Designing an antibody Fv against a Shewanella DUF6916 domain-containing protein

This site on the Shewanella DUF6916 domain-containing protein offers little hydrophobic surface to bury. Its strands carry glutamates among other polar side chains, and its loops are mostly small residues, so a binder has to compete with water for charges, hydroxyls and backbone groups. None of these binders has been made or assayed, and all structures and binding effects are predictions.

Target sequence: MKPFTFENIKSLVGEQFVIKDQLGNQLPVSLTHITESKRESTTSFSAIFEFVAGGLLEDGGYYVEHPKIEKSYLCLSLNSSTEFEILVSSLKA

Starting Fv: VH: DVQLKQSGPGLVQPSQSLSITCTVSGFSHTNYYDHWVRQSPGKGLEWLGVILSDGTTYYNAAFISRLTISKDNSKSQVFFKMNSLQANDTGIYYCGRRVVGKHMDYWGQGTSVTVSS VL: DIQMTQTTSSLSASLGDRVTISCRASQDVRDRLNWYQQKPDGTVKLLIYYADSLESGVPSRFSGSGSGTDYSLTISNLEQEDIATYFCQQDFRDPWTFGGGTKLEIK

Computed backbone of the complex, before any changes:
Amino acid sequence: MKPFTFENIKSLVGEQFVIKDQLGNQLPVSLTHITESKRESTTSFSAIFEFVAGGLLEDGGYYVEHPKIEKSYLCLSLNSSTEFEILVSSLKA
Amino acid sequence: DVQLKQSGPGLVQPSQSLSITCTVSGFSHTNYYDHWVRQSPGKGLEWLGVILSDGTTYYNAAFISRLTISKDNSKSQVFFKMNSLQANDTGIYYCGRRVVGKHMDYWGQGTSVTVSS
Amino acid sequence: DIQMTQTTSSLSASLGDRVTISCRASQDVRDRLNWYQQKPDGTVKLLIYYADSLESGVPSRFSGSGSGTDYSLTISNLEQEDIATYFCQQDFRDPWTFGGGTKLEIK
Repeated sequence: MKPFTFENIKSLVGEQFVIKDQLGNQLPVSLTHITESKRESTTSFSAIFEFVAGGLLEDGGYYVEHPKIEKSYLCLSLNSSTEFEILVSSLKA
Repeated sequence: DVQLKQSGPGLVQPSQSLSITCTVSGFSHTNYYDHWVRQSPGKGLEWLGVILSDGTTYYNAAFISRLTISKDNSKSQVFFKMNSLQANDTGIYYCGRRVVGKHMDYWGQGTSVTVSS
Repeated sequence: DIQMTQTTSSLSASLGDRVTISCRASQDVRDRLNWYQQKPDGTVKLLIYYADSLESGVPSRFSGSGSGTDYSLTISNLEQEDIATYFCQQDFRDPWTFGGGTKLEIK
């Protein structure tokens, strides 16, 4: 299994992931888009997910799972009723 | 060869309900959501709401009091019902389907609706 | 709601021309900007998604650009079949909102 990084998940666009809260509730989601930004002092990427089934999440930390990716605890930001975003930043390029 | 075919009446009396059925054929994806959009002379294109594959709905707040979207997955049909139509609800109503996780987007032919006195 | 503005409501151009259609959002839409084509018969088709990505089956003479609040659709080498109304649409926030459209005619 590989870490949750731009290089490791860019080939997984269109695939289903599972979001888990700390209570063990699960929500299937689909990775729909990913973009990378590199700056002088930081690198970052944004991963956009769409809900497969209804279920509103609050902003916050969730476990993100995919068979090829190490289980990761990541911060989710809701965009709309159908979509959320995960932004991953690194302070050292 | 994916088709979204819309049916429903084209002429509606004021205060009556509009019902449109969107029937989908040639579609092979399991995860998708269906949107309804209308086009009117006064307000252009307006998003009305969405139904997800499990039947969960979200509505534009401006329409939530009079709009119901539902579906029958076994018949590949999505249903649109809007109550209490008035003259400014005259327009063309579209169903659209988007494949979750991919950039595939399909639209029905539109249903022209006239609300007459 | 995020308002989408297309200040040009109609455009007249010649076959083979290069035309550009502008769209402005009332706030940053984070490249969540789509372009739709509506043919005179009412047929609606997605052309561009995520501001600059070309939908499958769409001719490469269509291209999108922009970021933040300002976006453009460019049609190179204009063809007769490009007679249509073009709408921008944001899907960053509910409700989805559309520009007023730009009607393209061939003179």

Binder residues are marked HC (heavy chain) or LC (light chain), and unmarked residues belong to the target. Numbering is sequential along each chain and follows no antibody scheme.

The first mutant changes HC L to I at position 52 and HC G to P at position 101. The leucine rests against A53, and the glycine backbone hydrogen-bonds to E50. Predicted binding is greatly reduced, with no reliable pose. Proline lacks an amide hydrogen and restricts the backbone, which may spoil the E50 bond, though the isoleucine could also contribute.

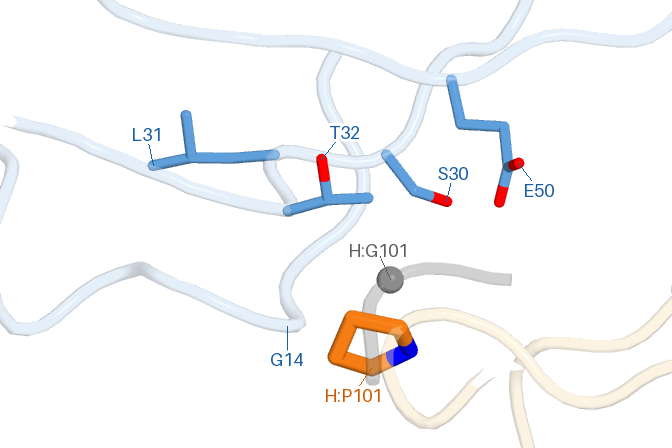
HC G to P at position 101 near T32 and E50, with the old side chain gray, the new one orange and target residues blue. Each close-up shows one of several predicted models, with close polar atoms joined by dashes; some don't hold up in repeat predictions, and the text doesn't count them.

Again from the start come HC Y to L at position 33 and HC D to P at position 54. The tyrosine hydrogen-bonds to E50 and lies against it and T82, while the aspartate touches A53 and bonds to the G54 backbone. Predicted affinity is lower. The leucine only grazes T82, and the proline sits along V52, A53 and G54. Neighboring contacts shift too, but the new packing apparently cannot repay the lost hydrogen bonds.

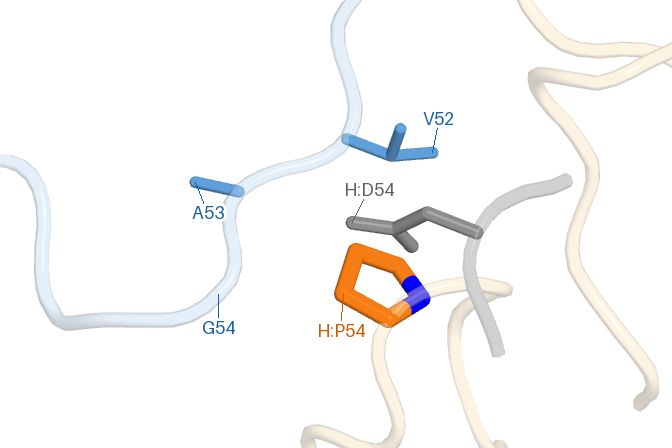
HC D to P at position 54, beside V52, A53 and G54.

Next is LC D to S at both positions 52 and 91, where neither aspartate has a persistent target contact. Predicted binding is improved, and this becomes the current lead. LC S91 merely brushes S80 and LC S52 makes no lasting contact, so the likely benefit is less negative charge facing an acidic site.

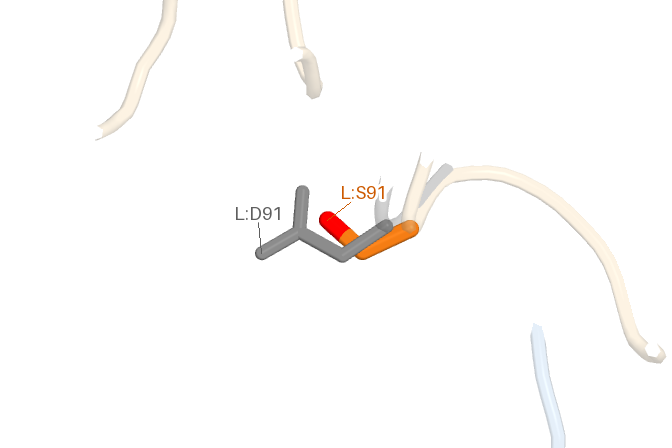
LC D to S at position 91, with no target residue close enough to draw.

On that lead, HC L to F at position 52 and HC D to W at position 54 join LC R to Y at position 30 and LC S to Q at position 91. The old HC residues cover V52 through G54, the arginine forms a salt bridge with E85, and the serine brushes S80. Predicted affinity is much lower, and the pose is uncertain. Crowding at the loop and loss of the salt bridge are both plausible causes.

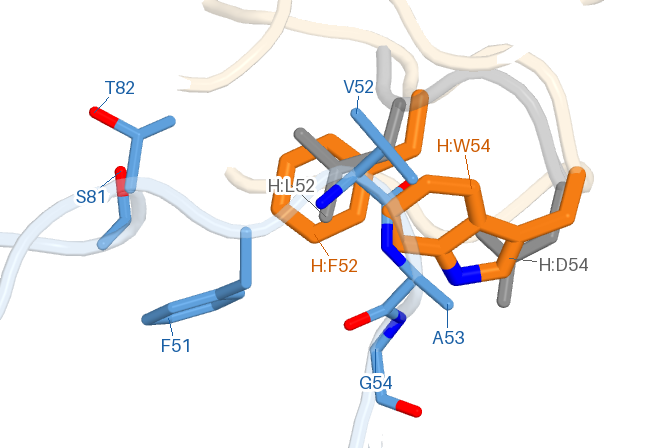
HC L to F at position 52 and D to W at position 54, overlaid on the lead's pose near V52, A53 and G54.

HC R to E at position 98 replaces a salt-bridge partner of E50, and LC Y to S at position 50 replaces a ring lying against H33. Together they leave predicted binding sharply reduced, without a dependable pose. The new glutamate probably repels E50.

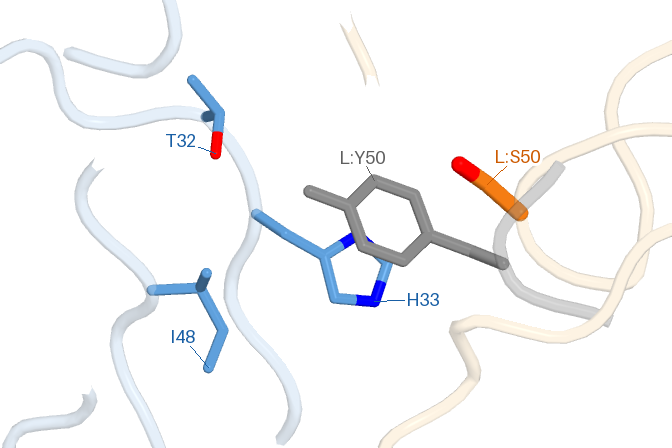
LC Y to S at position 50, near T32, H33 and I48.

Another mutant combines HC N to S at position 31, HC R to K at position 98, HC K to T at position 102 and LC E to Q at position 55. The asparagine contacts V52 and the arginine pairs with E50, while the others have no consistent partner. Predicted affinity is higher, so all four carry forward in the current lead. HC K98 keeps the salt bridge, HC S31 skims V52, HC T102 skims T32 and E50, and LC Q55 finds no steady partner. HC Y33 loses its hydrogen bond to E50. These contacts do not clearly explain the gain.

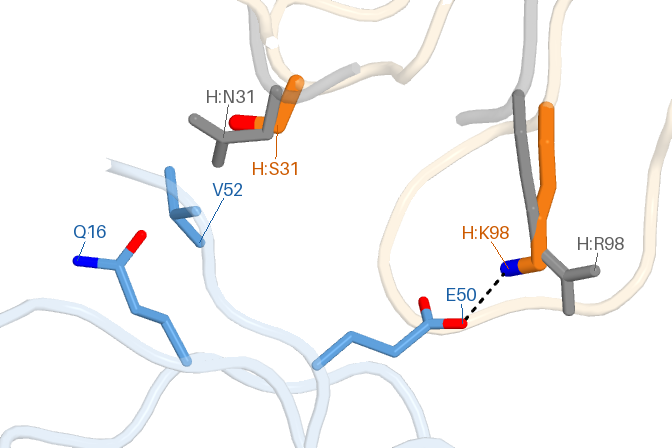
HC R to K at position 98 and N to S at position 31, with Q16, E50 and V52.

HC G to R at position 101 comes with three LC mutations: Y to S at position 50, F to L at position 92 and D to G at position 94. The glycine bonds to E50, the rings meet H33 and N79 respectively, and the aspartate touches S80 and hydrogen-bonds to the side chain and backbone of S81. Predicted binding is strongly reduced. No clear pose emerges, perhaps because so much of the interface changes at once.

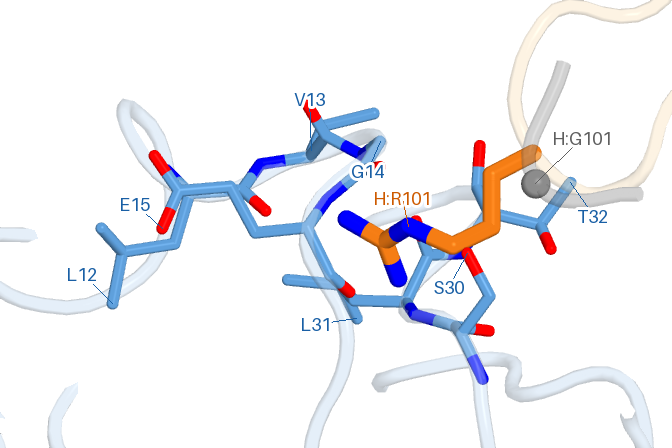
HC G to R at position 101, overlaid on the lead's pose near G14, S30 and T32.

HC Y to Q at position 33 is paired with LC D to S at position 94. In this lead the tyrosine lies against E50 and T82 and bonds to the F51 and T82 backbones, while the aspartate holds S81. The result is far lower predicted affinity and an unresolved pose. Both replacements can hydrogen-bond, which suggests that reach and shape matter too.

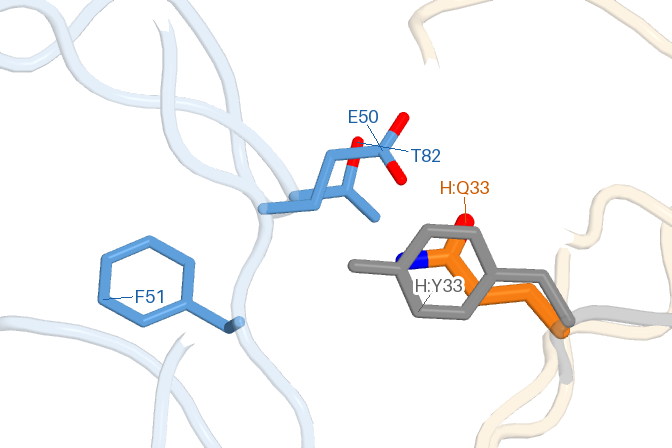
HC Y to Q at position 33, overlaid on the lead's pose beside E50, F51 and T82.

The next set is HC Y to N at position 33, HC D to Q at position 54, HC T to S at position 102 and LC R to N at position 30. In order, the old residues engage E50, F51 and T82; A53 and G54; T32 and E50, lightly; and E85. Predicted binding is greatly reduced. HC N33 bonds to the F51 backbone and touches V52, HC Q54 touches A53, and the other two disengage. Fresh contacts nearby with V52 and S30 seem not to offset losing the ring, the G54 bond and the E85 salt bridge.

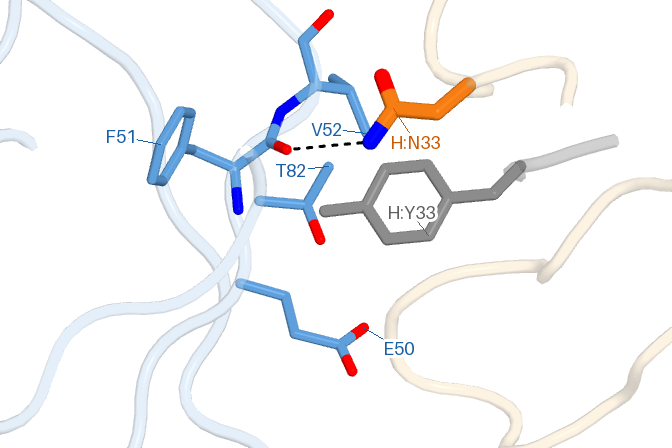
HC Y to N at position 33, among E50, F51, V52 and T82.

HC S to Y at position 31, HC Y to N at position 58, HC K to R at position 98 and LC F to K at position 92 alter residues that meet V52, S81, E50 and N79, respectively. Predicted affinity is much lower, with no trustworthy placement. Arginine at HC 98 paired with E50 earlier, so the other three are likelier causes.

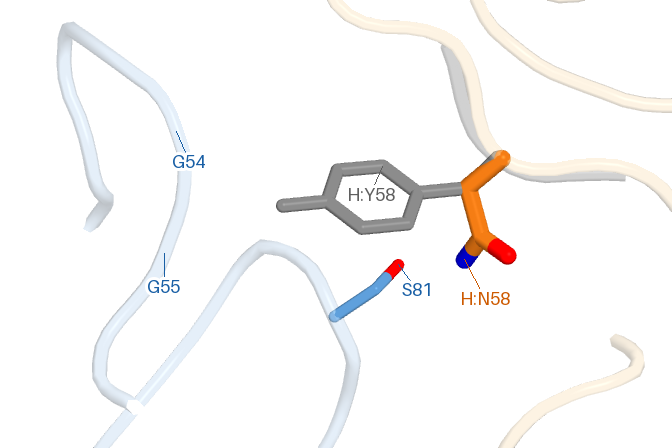
HC Y to N at position 58, overlaid on the lead's pose near G54, G55 and S81.

HC Y to L at position 58 and LC F to H at position 92 swap the rings resting on S81 and N79. Here predicted binding is heavily reduced and the pose is unclear. Broad aromatic faces may cover these small polar residues better than the replacements do.

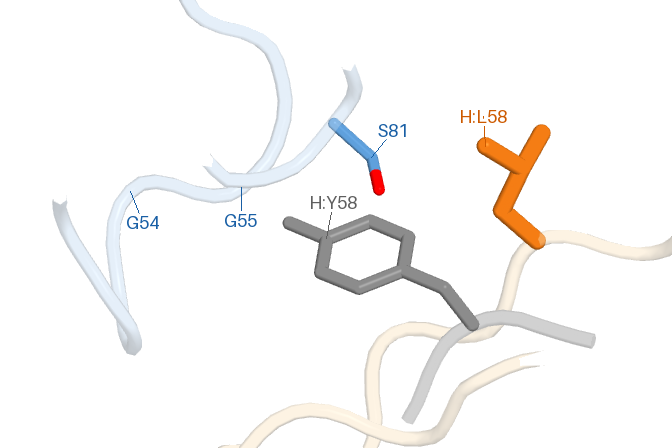
HC Y to L at position 58, with G54, G55 and S81.

Three HC mutations, Y to D at position 58, V to Y at position 99 and V to T at position 100, accompany LC S to N at position 53. The tyrosine covers S81, both valines graze E50, HC V100 also skims S30, F51 and V52, and the serine brushes H33. Predicted affinity is far lower, and no pose is convincing. Trading a ring for a carboxylate near an acidic surface is one possible reason.

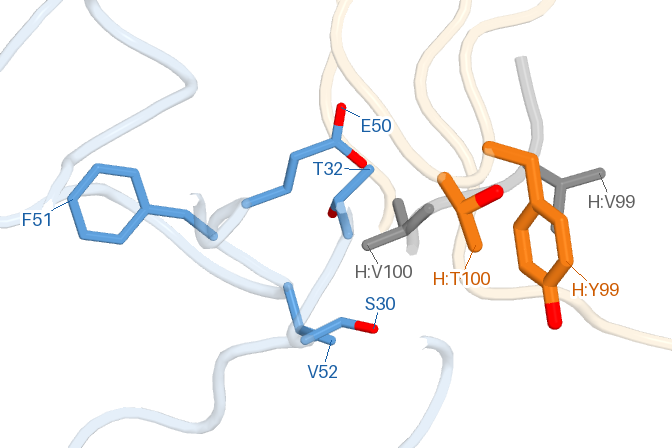
HC V to T at position 100 and V to Y at position 99, overlaid on the lead's pose near S30, E50 and V52.

HC Y to T at position 33 and HC Y to E at position 58 go with LC Y to F at position 50 and LC S to V at position 53. The HC tyrosines engage E50, F51, T82 and S81, and both LC residues touch H33. Predicted binding is severely reduced, leaving the pose undefined. Losing the HC rings probably matters more than losing the LC hydroxyls.

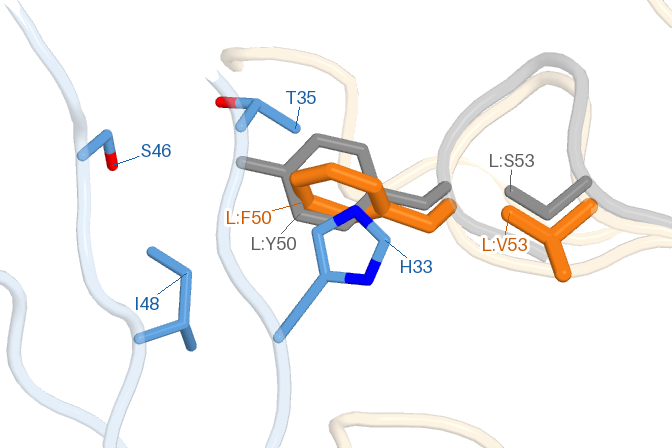
LC Y to F at position 50 and S to V at position 53, overlaid on the lead's pose near H33 and I48.

HC Y to D at position 58 returns with HC G to I at position 101, HC H to S at position 103 and LC D to S at position 94. The tyrosine and aspartate share S81, the glycine bonds to E50, and the histidine grazes T32. Predicted affinity is much lower. With no reliable pose, a reasonable guess is a weaker hold on S81 plus crowding where the glycine sat.

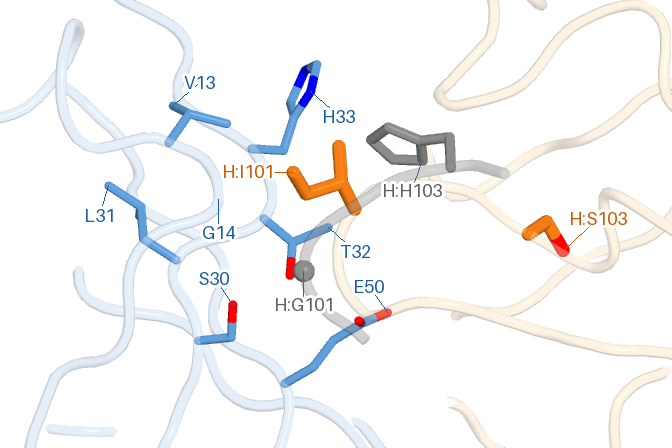
HC G to I at position 101 and H to S at position 103, overlaid on the lead's pose near S30, T32 and E50.

HC V to G at position 50 and LC F to L at position 92 shrink a side chain that skims T82 and one that covers N79. This leaves predicted binding greatly reduced and the placement uncertain. Glycine may leave a cavity, and leucine may be a poor substitute for the flat ring.

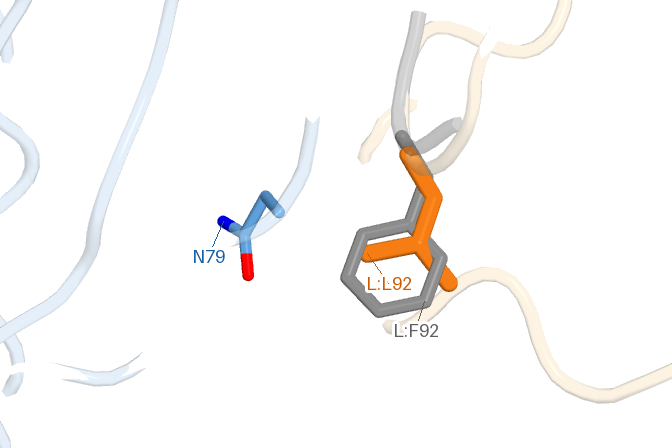
LC F to L at position 92, overlaid on the lead's pose beside N79.

LC Y to F at position 49 changes a framework residue with no regular target contact, and LC S to P at position 53 changes one that brushes H33. Predicted affinity is sharply lower, without a settled pose. Such light contacts explain little, though proline might distort the loop carrying LC Y50.

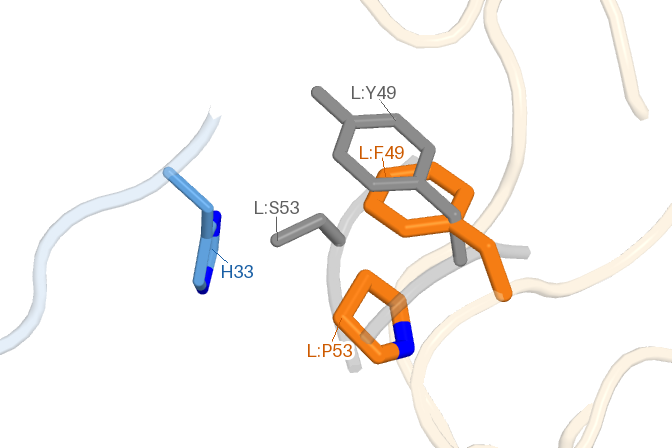
LC Y to F at position 49 and S to P at position 53, near H33.

HC S to G at position 31 and HC V to F at position 100 replace residues that graze V52, with the valine also reaching S30, E50 and F51. Predicted binding is much reduced, and the pose is unreliable. Phenylalanine may be too large here, and glycine may loosen its loop.

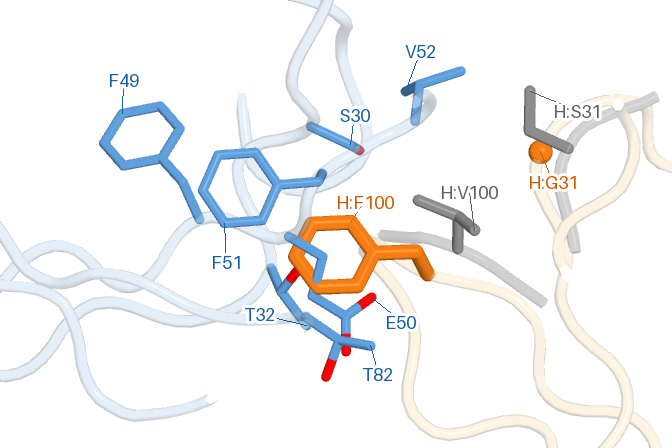
HC V to F at position 100 and S to G at position 31, overlaid on the lead's pose near S30, E50 and V52.

The best design is therefore the sixth mutant, with predicted affinity far higher than the start. Its changed residues are HC S31, HC K98, HC T102, LC S52, LC Q55 and LC S91.

Final Fv: VH: DVQLKQSGPGLVQPSQSLSITCTVSGFSHTSYYDHWVRQSPGKGLEWLGVILSDGTTYYNAAFISRLTISKDNSKSQVFFKMNSLQANDTGIYYCGRKVVGTHMDYWGQGTSVTVSS VL: DIQMTQTTSSLSASLGDRVTISCRASQDVRDRLNWYQQKPDGTVKLLIYYASSLQSGVPSRFSGSGSGTDYSLTISNLEQEDIATYFCQQSFRDPWTFGGGTKLEIK

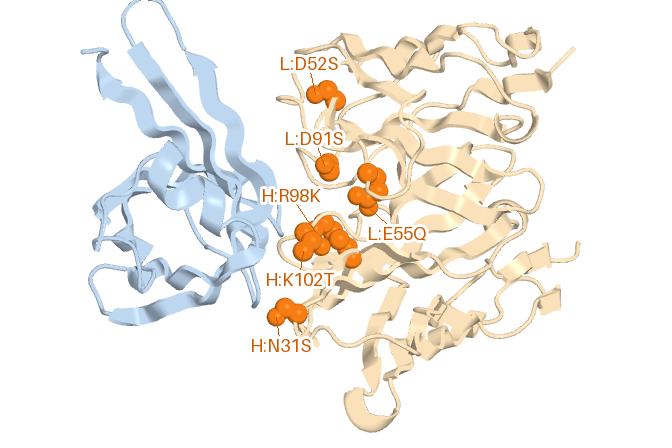
The final complex, with the target pale blue, the binder pale orange and side chains that differ from the start as orange spheres.

Because mutations always come in groups here, preferences at single positions are inferences. The predictions favor positive partners for the target's glutamates: HC K98 for E50, LC R32 for E83 and LC R30 for E85. They favor aromatic cover, with HC Y33 on E50 and T82, HC Y58 on S81, LC Y50 on H33 and LC F92 on N79. Hydrogen bonds to target backbone complete the interface, from HC Y33 to F51 and T82, HC D54 to G54, LC R93 to L78 and N79, and LC D94 to S81.

The predictions also favor shedding acidic residues that lack a partner while keeping those that hydrogen-bond. They argue against new carboxylates at HC 58 or 98, smaller side chains in place of the rings, proline at LC 53, bulk at HC 100, and replacing HC G101, whose backbone meets E50.